Designing a nanobody against a bacterial DUF559 protein

The target is a bacterial protein containing a DUF559 domain, a domain of unknown function. The site considered here is largely helical, with adjoining loops and a short piece of strand, and it mixes charged, polar and hydrophobic side chains.

Target sequence: MRQIIPYNPKLKELARQLRNQSTKSEIKLWQFLKGKQLKGYRFNRQKPLLNYIADFYCYELKLVIELNGYSHDFKDGQNRDFKKQQDLERAGLRVVRFTDNDVMDNIEGVVADLERIVNEIEESL

The binder is a nanobody of 114 residues, numbered sequentially rather than by an antibody scheme.

Starting sequence: QVQLQESGGGLVQAGGSLRLSCAASGSLPRSYAMGWYRQAPGKQREFVAISSELLNYAAGSVKGRFTISRDNAKNTVYLQMNSLEPEDTAVYYCNVAQRAKRYWGQGTQVTVSA

The predicted pose of the binder on its target:
């Protein structure tokens, strides 16, 4: 049941730039995901998927992790987040979101929730 | 509803070692993480280490010197601190967290003399 998710190739250069310009929360969470630390699963940073760039992606789990700042300063930001999640979910991906504050102020809660999510995905395989 | 009991702090000379313990009790969720933070005088509380079901991780500033481990049967986390330096002097706080809920211990003082 493997599906390769296509992406807009024009996003490749932007993804490279974003990897070089990571936010504090992205850097912090990456310290827990890199090196297959989360149960041996490989995550990629700033992964192009469809017309989007995902903050973190694990192919084996079909799992996207998104870090959103407090970004709901306007309705347009919320609409973009919702459409992105819908499109990725329709492509067969599970999307989970954490705020920058979750990561910066409660990293242990984020890690525990990710572990729960990984266990749920594994049980459905 | 969750109580944390920290122990093992104290005074130690530079280069020495200490082992901190933190036992959790009460209404613990099925999946939770335990961690250590520290706060030096006049500084913000900073992350030190985390132990969860699937991983153990220590902050870069203490990696190689501090090791976190967990005894799930006792709901207890340990922080082995080796090669201590004066800048490690702080109150060390244990916590338990799952997603939106965090519980903190009272803190245990670690003082490293030159």

All structures and effects described here are predictions from a structural model and have not been verified by experiment. Each variant makes one change to the parent, the best design up to that point. The first parent is the starting nanobody, which the model cannot place on the target with confidence.

The first variant changes arginine 102 to tyrosine in the binder's CDR3 loop, and predicted binding comes out weaker than for the parent. Neither design has a reliable placement, so contacts cannot explain the difference. Arg102 is kept.

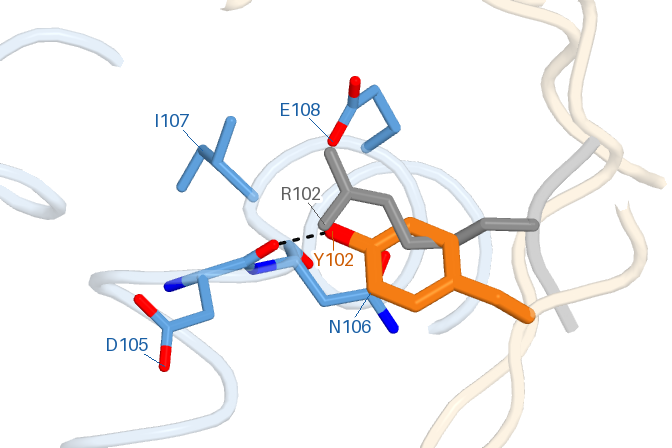
Arginine 102 to tyrosine near target Asp105, Asn106, Ile107 and Glu108, with the old side chain in gray, the new one in orange and target residues in blue. In every panel, a dashed line is a polar contact in that particular model; some don't hold up in repeat predictions, and the text doesn't count them.

Changing serine 31 to glycine in CDR1 keeps predicted binding about steady. The glycine just grazes the target's Ala112, but the parent's position is too uncertain for a comparison of contacts. The change is not adopted.

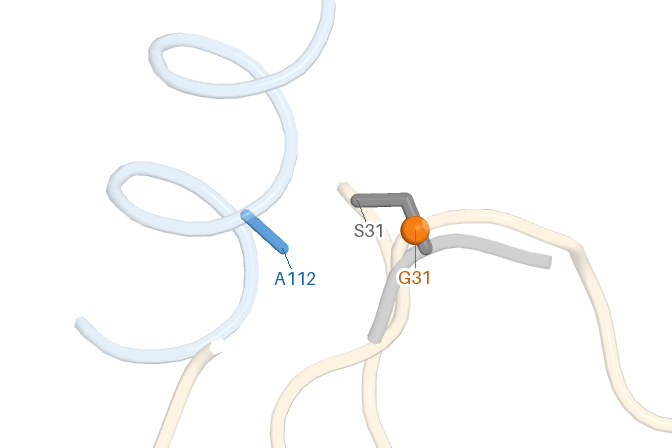
Serine 31 to glycine, shown with target Ala112.

Following a change of isoleucine 50 to leucine in CDR2, the nanobody is predicted to bind more strongly. It now has a credible placement, with Leu50 resting against the target's Phe32, Ile107 and Glu108. The two side chains are isomers, so the gain probably comes from shape: leucine branches farther from the backbone and may fit this partly hydrophobic patch more easily. This variant becomes the parent.

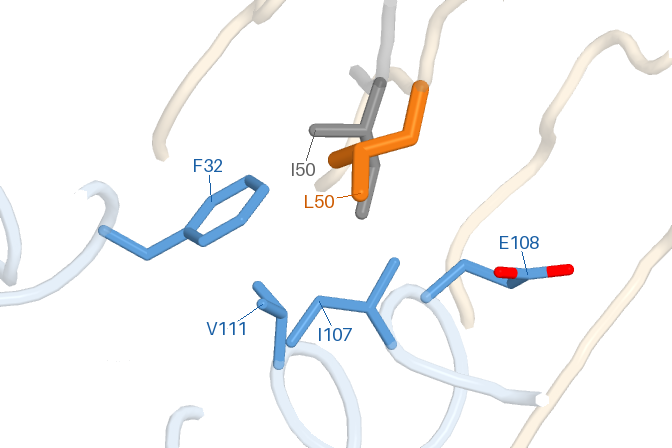
Isoleucine 50 to leucine, with target Phe32, Ile107, Glu108 and Val111.

When serine 52 in CDR2 is changed to phenylalanine, the modelled interaction is greatly weakened. The parent's serine forms a hydrogen bond to the target's Glu115, whereas the variant cannot be placed reliably. Phenylalanine has no hydroxyl to offer and is probably too bulky so close to the target helix. Ser52 stays.

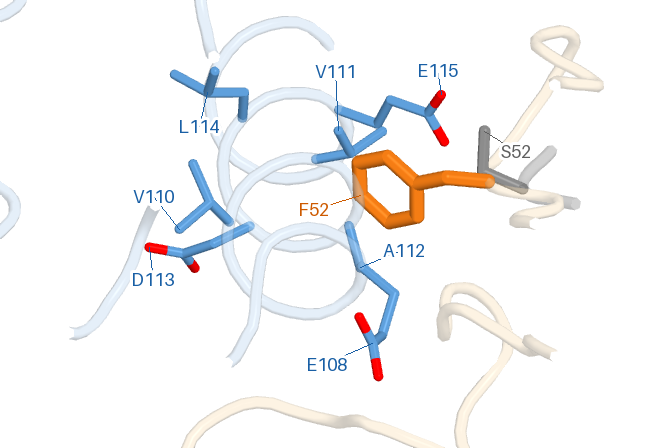
Serine 52 to phenylalanine, with the variant laid onto the parent's pose beside target residues Glu108 and Val110 through Glu115.

Changing serine 31 to arginine seems, in the model, to hurt binding. The serine lightly touches the target's Ala112 and Arg116, while the arginine only brushes Asn119. A positive charge may be unwelcome near Arg116, and the change is dropped.

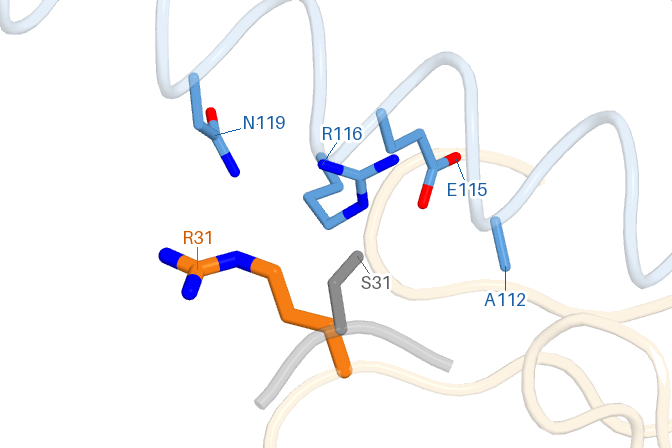
Serine 31 to arginine, with target Ala112, Glu115, Arg116 and Asn119.

Predicted binding after a change of the binder's tyrosine 32 to leucine is weaker. The tyrosine makes only glancing contact with the target's Ala112, yet without it the placement becomes uncertain. So small a contact hardly explains the result, although the ring might help support CDR1. Tyr32 is retained.

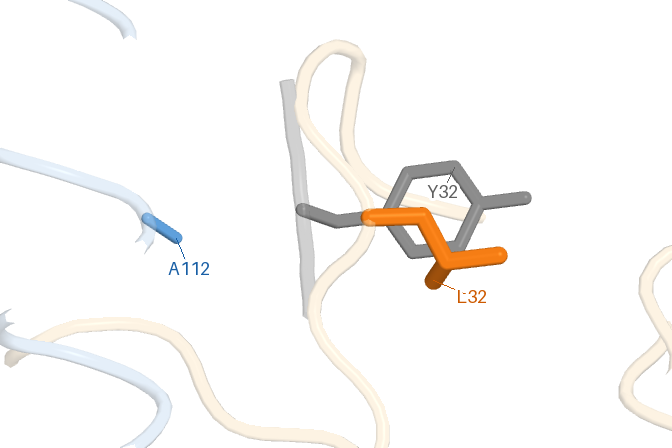
Tyrosine 32 to leucine, shown with target Ala112.

With arginine 102 changed to asparagine, computed binding comes out far weaker than for the parent. The arginine donates a hydrogen bond to the backbone of the target's Asp105, lies against Asn106 and forms a salt bridge with Glu108. Asparagine is shorter and neutral, so it probably cannot replace these interactions, and the variant has no dependable placement. The parent stands.

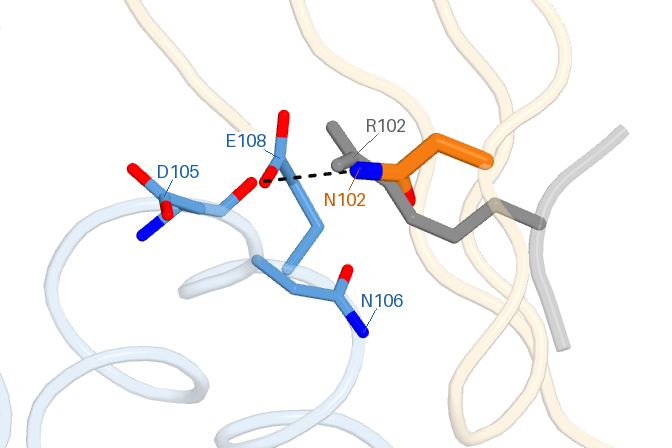
Arginine 102 to asparagine, with target Asp105, Asn106 and Glu108.

Changing tyrosine 57 to tryptophan in the CDR2 region raises predicted binding. The tyrosine lies against the target's Gln31 and Phe32. The tryptophan contacts Phe32 alone, while the binder's nearby Leu55 gains a contact with the target's Gln37. The larger ring may cover Phe32 better or help the loop settle, though the contacts do not distinguish these possibilities. The new parent carries Leu50 and Trp57.

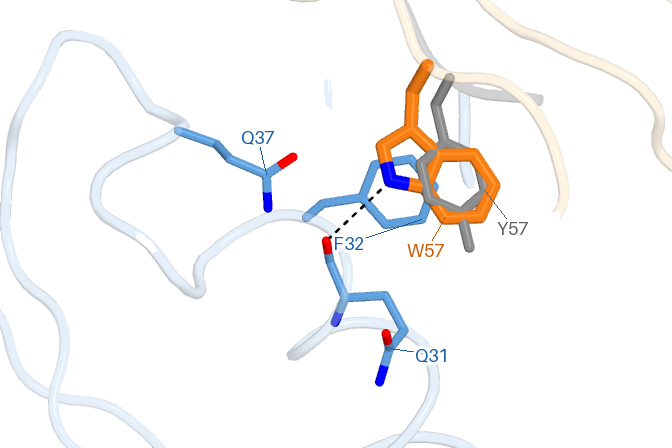
Tyrosine 57 to tryptophan, with target Gln31, Phe32 and Gln37.

Following the change of arginine 102 to asparagine in this parent, the nanobody is expected to bind much more weakly. Here the arginine bonds to the target's Asp105 backbone and touches Asn106 without bridging to Glu108, yet its replacement still leaves the placement uncertain. This suggests that its reach and hydrogen bonding matter in addition to its charge. Arg102 remains.

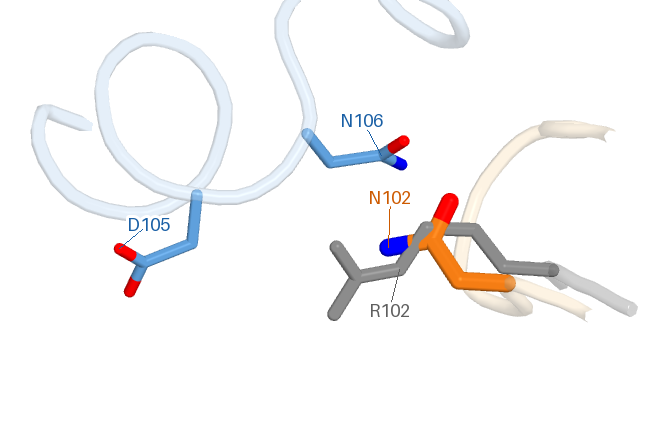
Arginine 102 to asparagine in the Trp57 background, with target Asp105 and Asn106.

In the serine 52 to histidine variant, the predicted interaction is greatly weakened. Serine's hydrogen bond to the target's Glu115 gives way to a complex that the model cannot settle. Histidine can donate a hydrogen bond, so its poor showing points to size or geometry as the difficulty. The change is discarded.

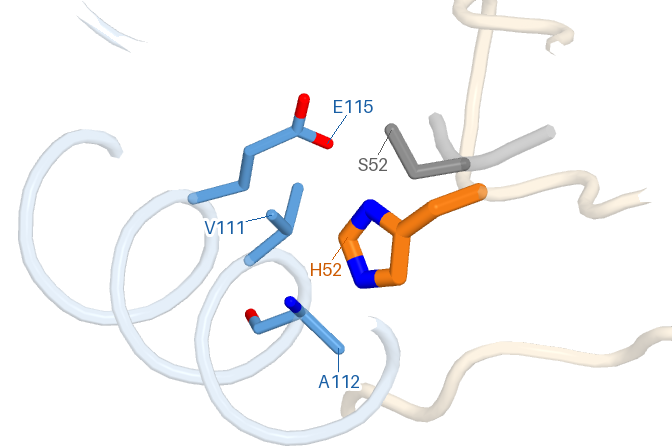
Serine 52 to histidine, with target Val111, Ala112 and Glu115.

Changing leucine 50 to phenylalanine appears to help binding in the model. Both side chains contact the target's Phe32, Glu108 and Val111, but a broad aromatic ring plausibly fills the space among them better. Elsewhere, binder Ser31 settles against target Arg116, and binder Arg102 gains a hydrogen bond to target Asn106. The binder also gives up a contact from Phe47 to target Ile107 and a hydrogen bond from Asn95 to target Glu108. Phe50 joins Trp57 in the parent.

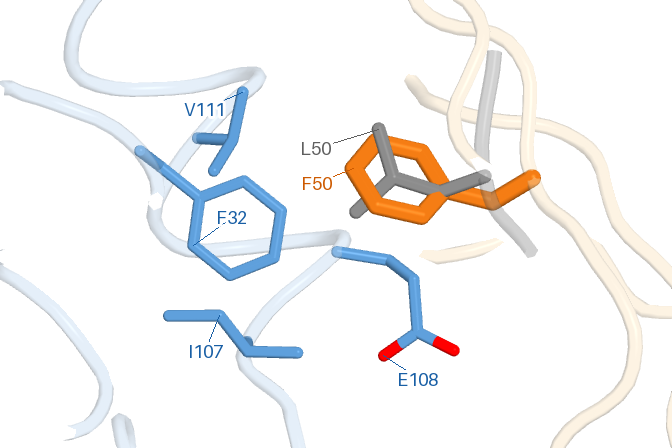
Leucine 50 to phenylalanine, with target Phe32, Ile107, Glu108 and Val111.

Predicted binding after changing serine 52 to histidine in the Phe50 parent is far weaker. The histidine rests against the target's Glu108 instead of bonding to Glu115, and the nanobody shifts. Binder Phe47 now meets target Phe32, and binder Leu55 meets Val111 and Ala112. However, the binder's Ser31 leaves Arg116, and its Tyr37 loses both its hydrogen bond and its packing with Glu108. The ring seems to be accommodated only by disturbing the wider interface, so Ser52 is kept.

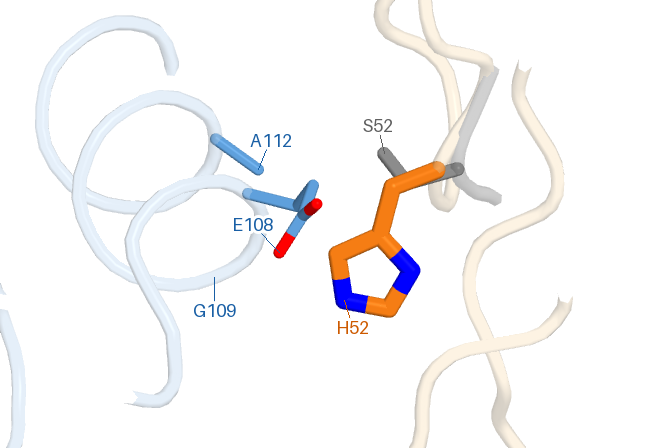
Serine 52 to histidine, with the old binder laid onto the new pose beside target Glu108, Gly109 and Ala112.

With serine 31 changed to arginine in the same parent, modelled binding comes out weaker. The arginine keeps serine's contact with the target's Arg116 and also reaches Asn119, while binder Asn95 regains its hydrogen bond to Glu108. Added contact evidently need not help, and repulsion between the two arginines is a likely reason. The parent is unchanged.

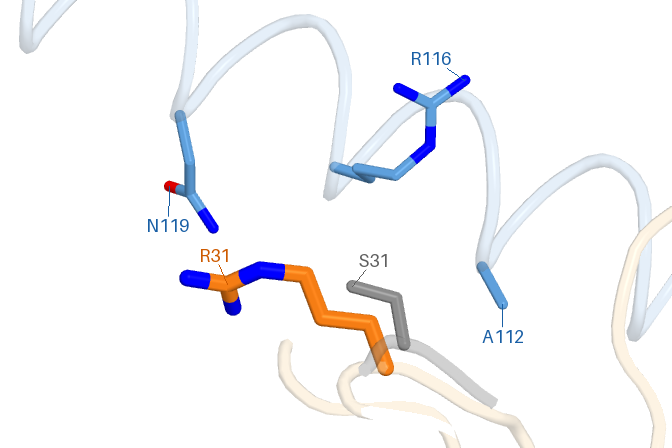
Serine 31 to arginine in the Phe50 background, with target Ala112, Arg116 and Asn119.

Changing phenylalanine 50 to tyrosine lowers predicted binding. Of phenylalanine's partners on the target, tyrosine keeps Glu108 but loses Phe32 and Val111, while binder Trp57 picks up a contact with Glu108. The only chemical difference is a hydroxyl group, which probably draws or pushes the ring away from its hydrophobic neighbours. Phe50 stays.

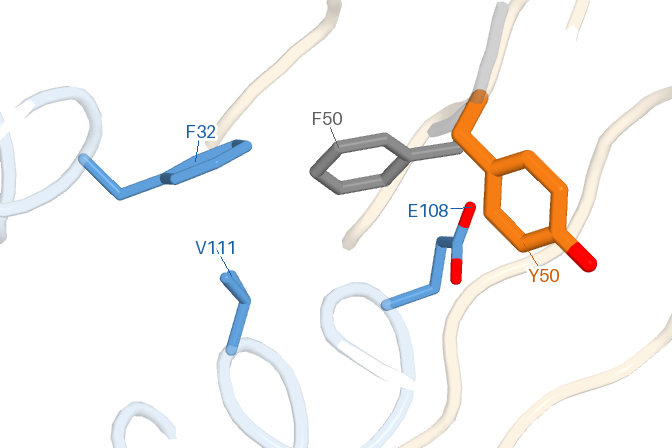
Phenylalanine 50 to tyrosine, with target Phe32, Glu108 and Val111.

Following a change of glutamate 53 to asparagine in CDR2, the nanobody is predicted to bind about as strongly as before. The change removes a negative charge close to the target's Glu115 but also loses a hydrogen bond to Asn119, and these effects may cancel. The hydrogen bond from the binder's backbone to Glu115 persists. Glu53 is retained.

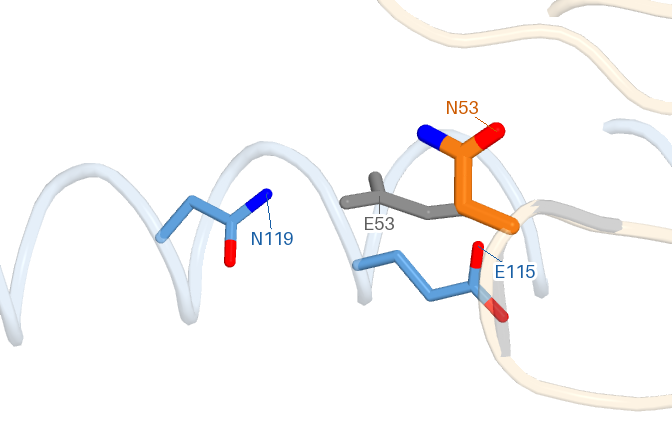
Glutamate 53 to asparagine, with target Glu115 and Asn119.

In the serine 31 to phenylalanine variant, the computed interaction is strengthened. Serine touches only the target's Arg116, whereas the ring lies across Glu115, Arg116 and Asn119. Unlike arginine, it adds surface without positive charge, and an aromatic face can pair well with an arginine side chain. Binder Leu55 also gains contact with target Phe32, and binder Glu53 no longer crowds Glu115, although Arg102 loses its packing against Asn106. The parent now carries Phe31, Phe50 and Trp57.

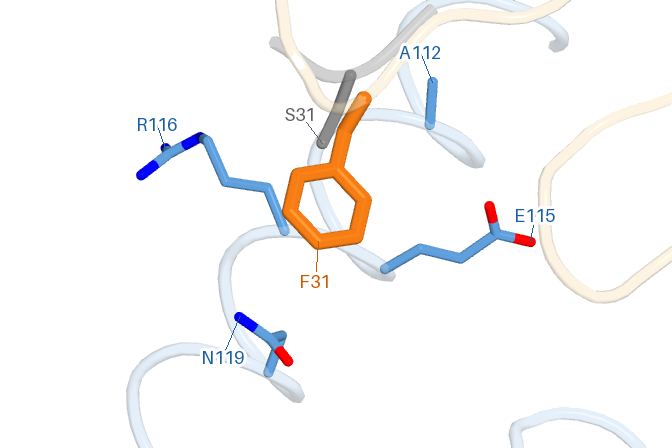
Serine 31 to phenylalanine, with target Ala112, Glu115, Arg116 and Asn119.

Changing phenylalanine 50 back to leucine seems to hurt predicted binding. Leucine keeps the contacts with the target's Phe32, Glu108 and Val111 and adds Ile107, and binder Phe47 reaches Phe32 and Ile107. However, binder Glu53 again sits close to the like charge of Glu115. The contacts do not clearly explain the loss, but the result agrees with the earlier preference for phenylalanine, which is kept.

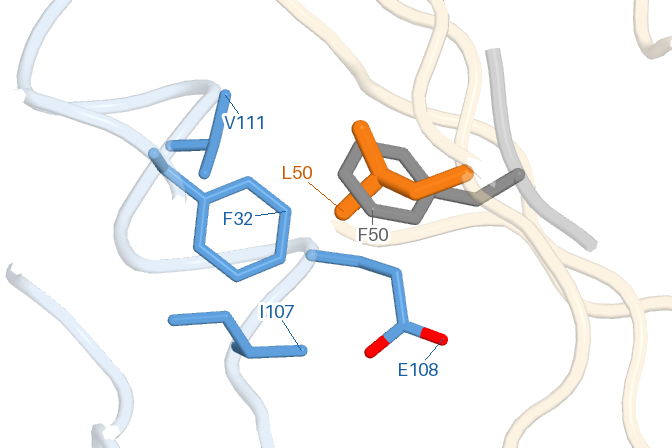
Phenylalanine 50 to leucine, with target Phe32, Ile107, Glu108 and Val111.

The best design overall therefore differs from the start by three changes: serine 31 to phenylalanine, isoleucine 50 to phenylalanine by way of leucine, and tyrosine 57 to tryptophan. It is predicted to bind far better than the starting nanobody, with a confidently modelled interface.

Final sequence: QVQLQESGGGLVQAGGSLRLSCAASGSLPRFYAMGWYRQAPGKQREFVAFSSELLNWAAGSVKGRFTISRDNAKNTVYLQMNSLEPEDTAVYYCNVAQRAKRYWGQGTQVTVSA

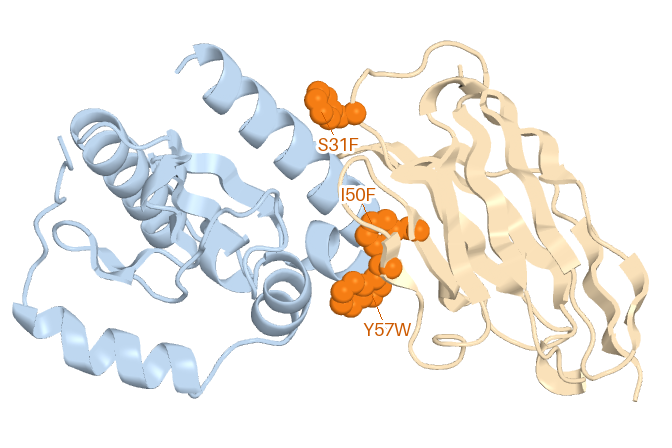
The final complex, with the target in pale blue, the binder in pale orange and the side chains that differ from the start as orange spheres.

Against this target, the predictions favor aromatic side chains at three binder positions. Phe50 fits among the target's Phe32, Glu108 and Val111, Trp57 covers Gln31 and Phe32, and Phe31 lies along the helix at Glu115, Arg116 and Asn119.

They also favor hydrogen bond donors and positive charges facing the target's acidic residues. The binder's small Ser52 and the backbone of its residues 53 and 54 bond to Glu115. Its long Arg102 engages the Asp105 backbone, Asn106 and Glu108. Several binder residues that were never varied contribute contacts as well: Tyr37 bonds to Glu108, Arg99 forms salt bridges with Asp102 and Asp113, and Arg30 pairs with Glu123.

The changes to avoid, according to the model, are a ring at binder position 52, arginine at 31, tyrosine or an aliphatic side chain at 50, leucine at 32, and asparagine or tyrosine at 102. Position 53 accepts glutamate and asparagine about equally.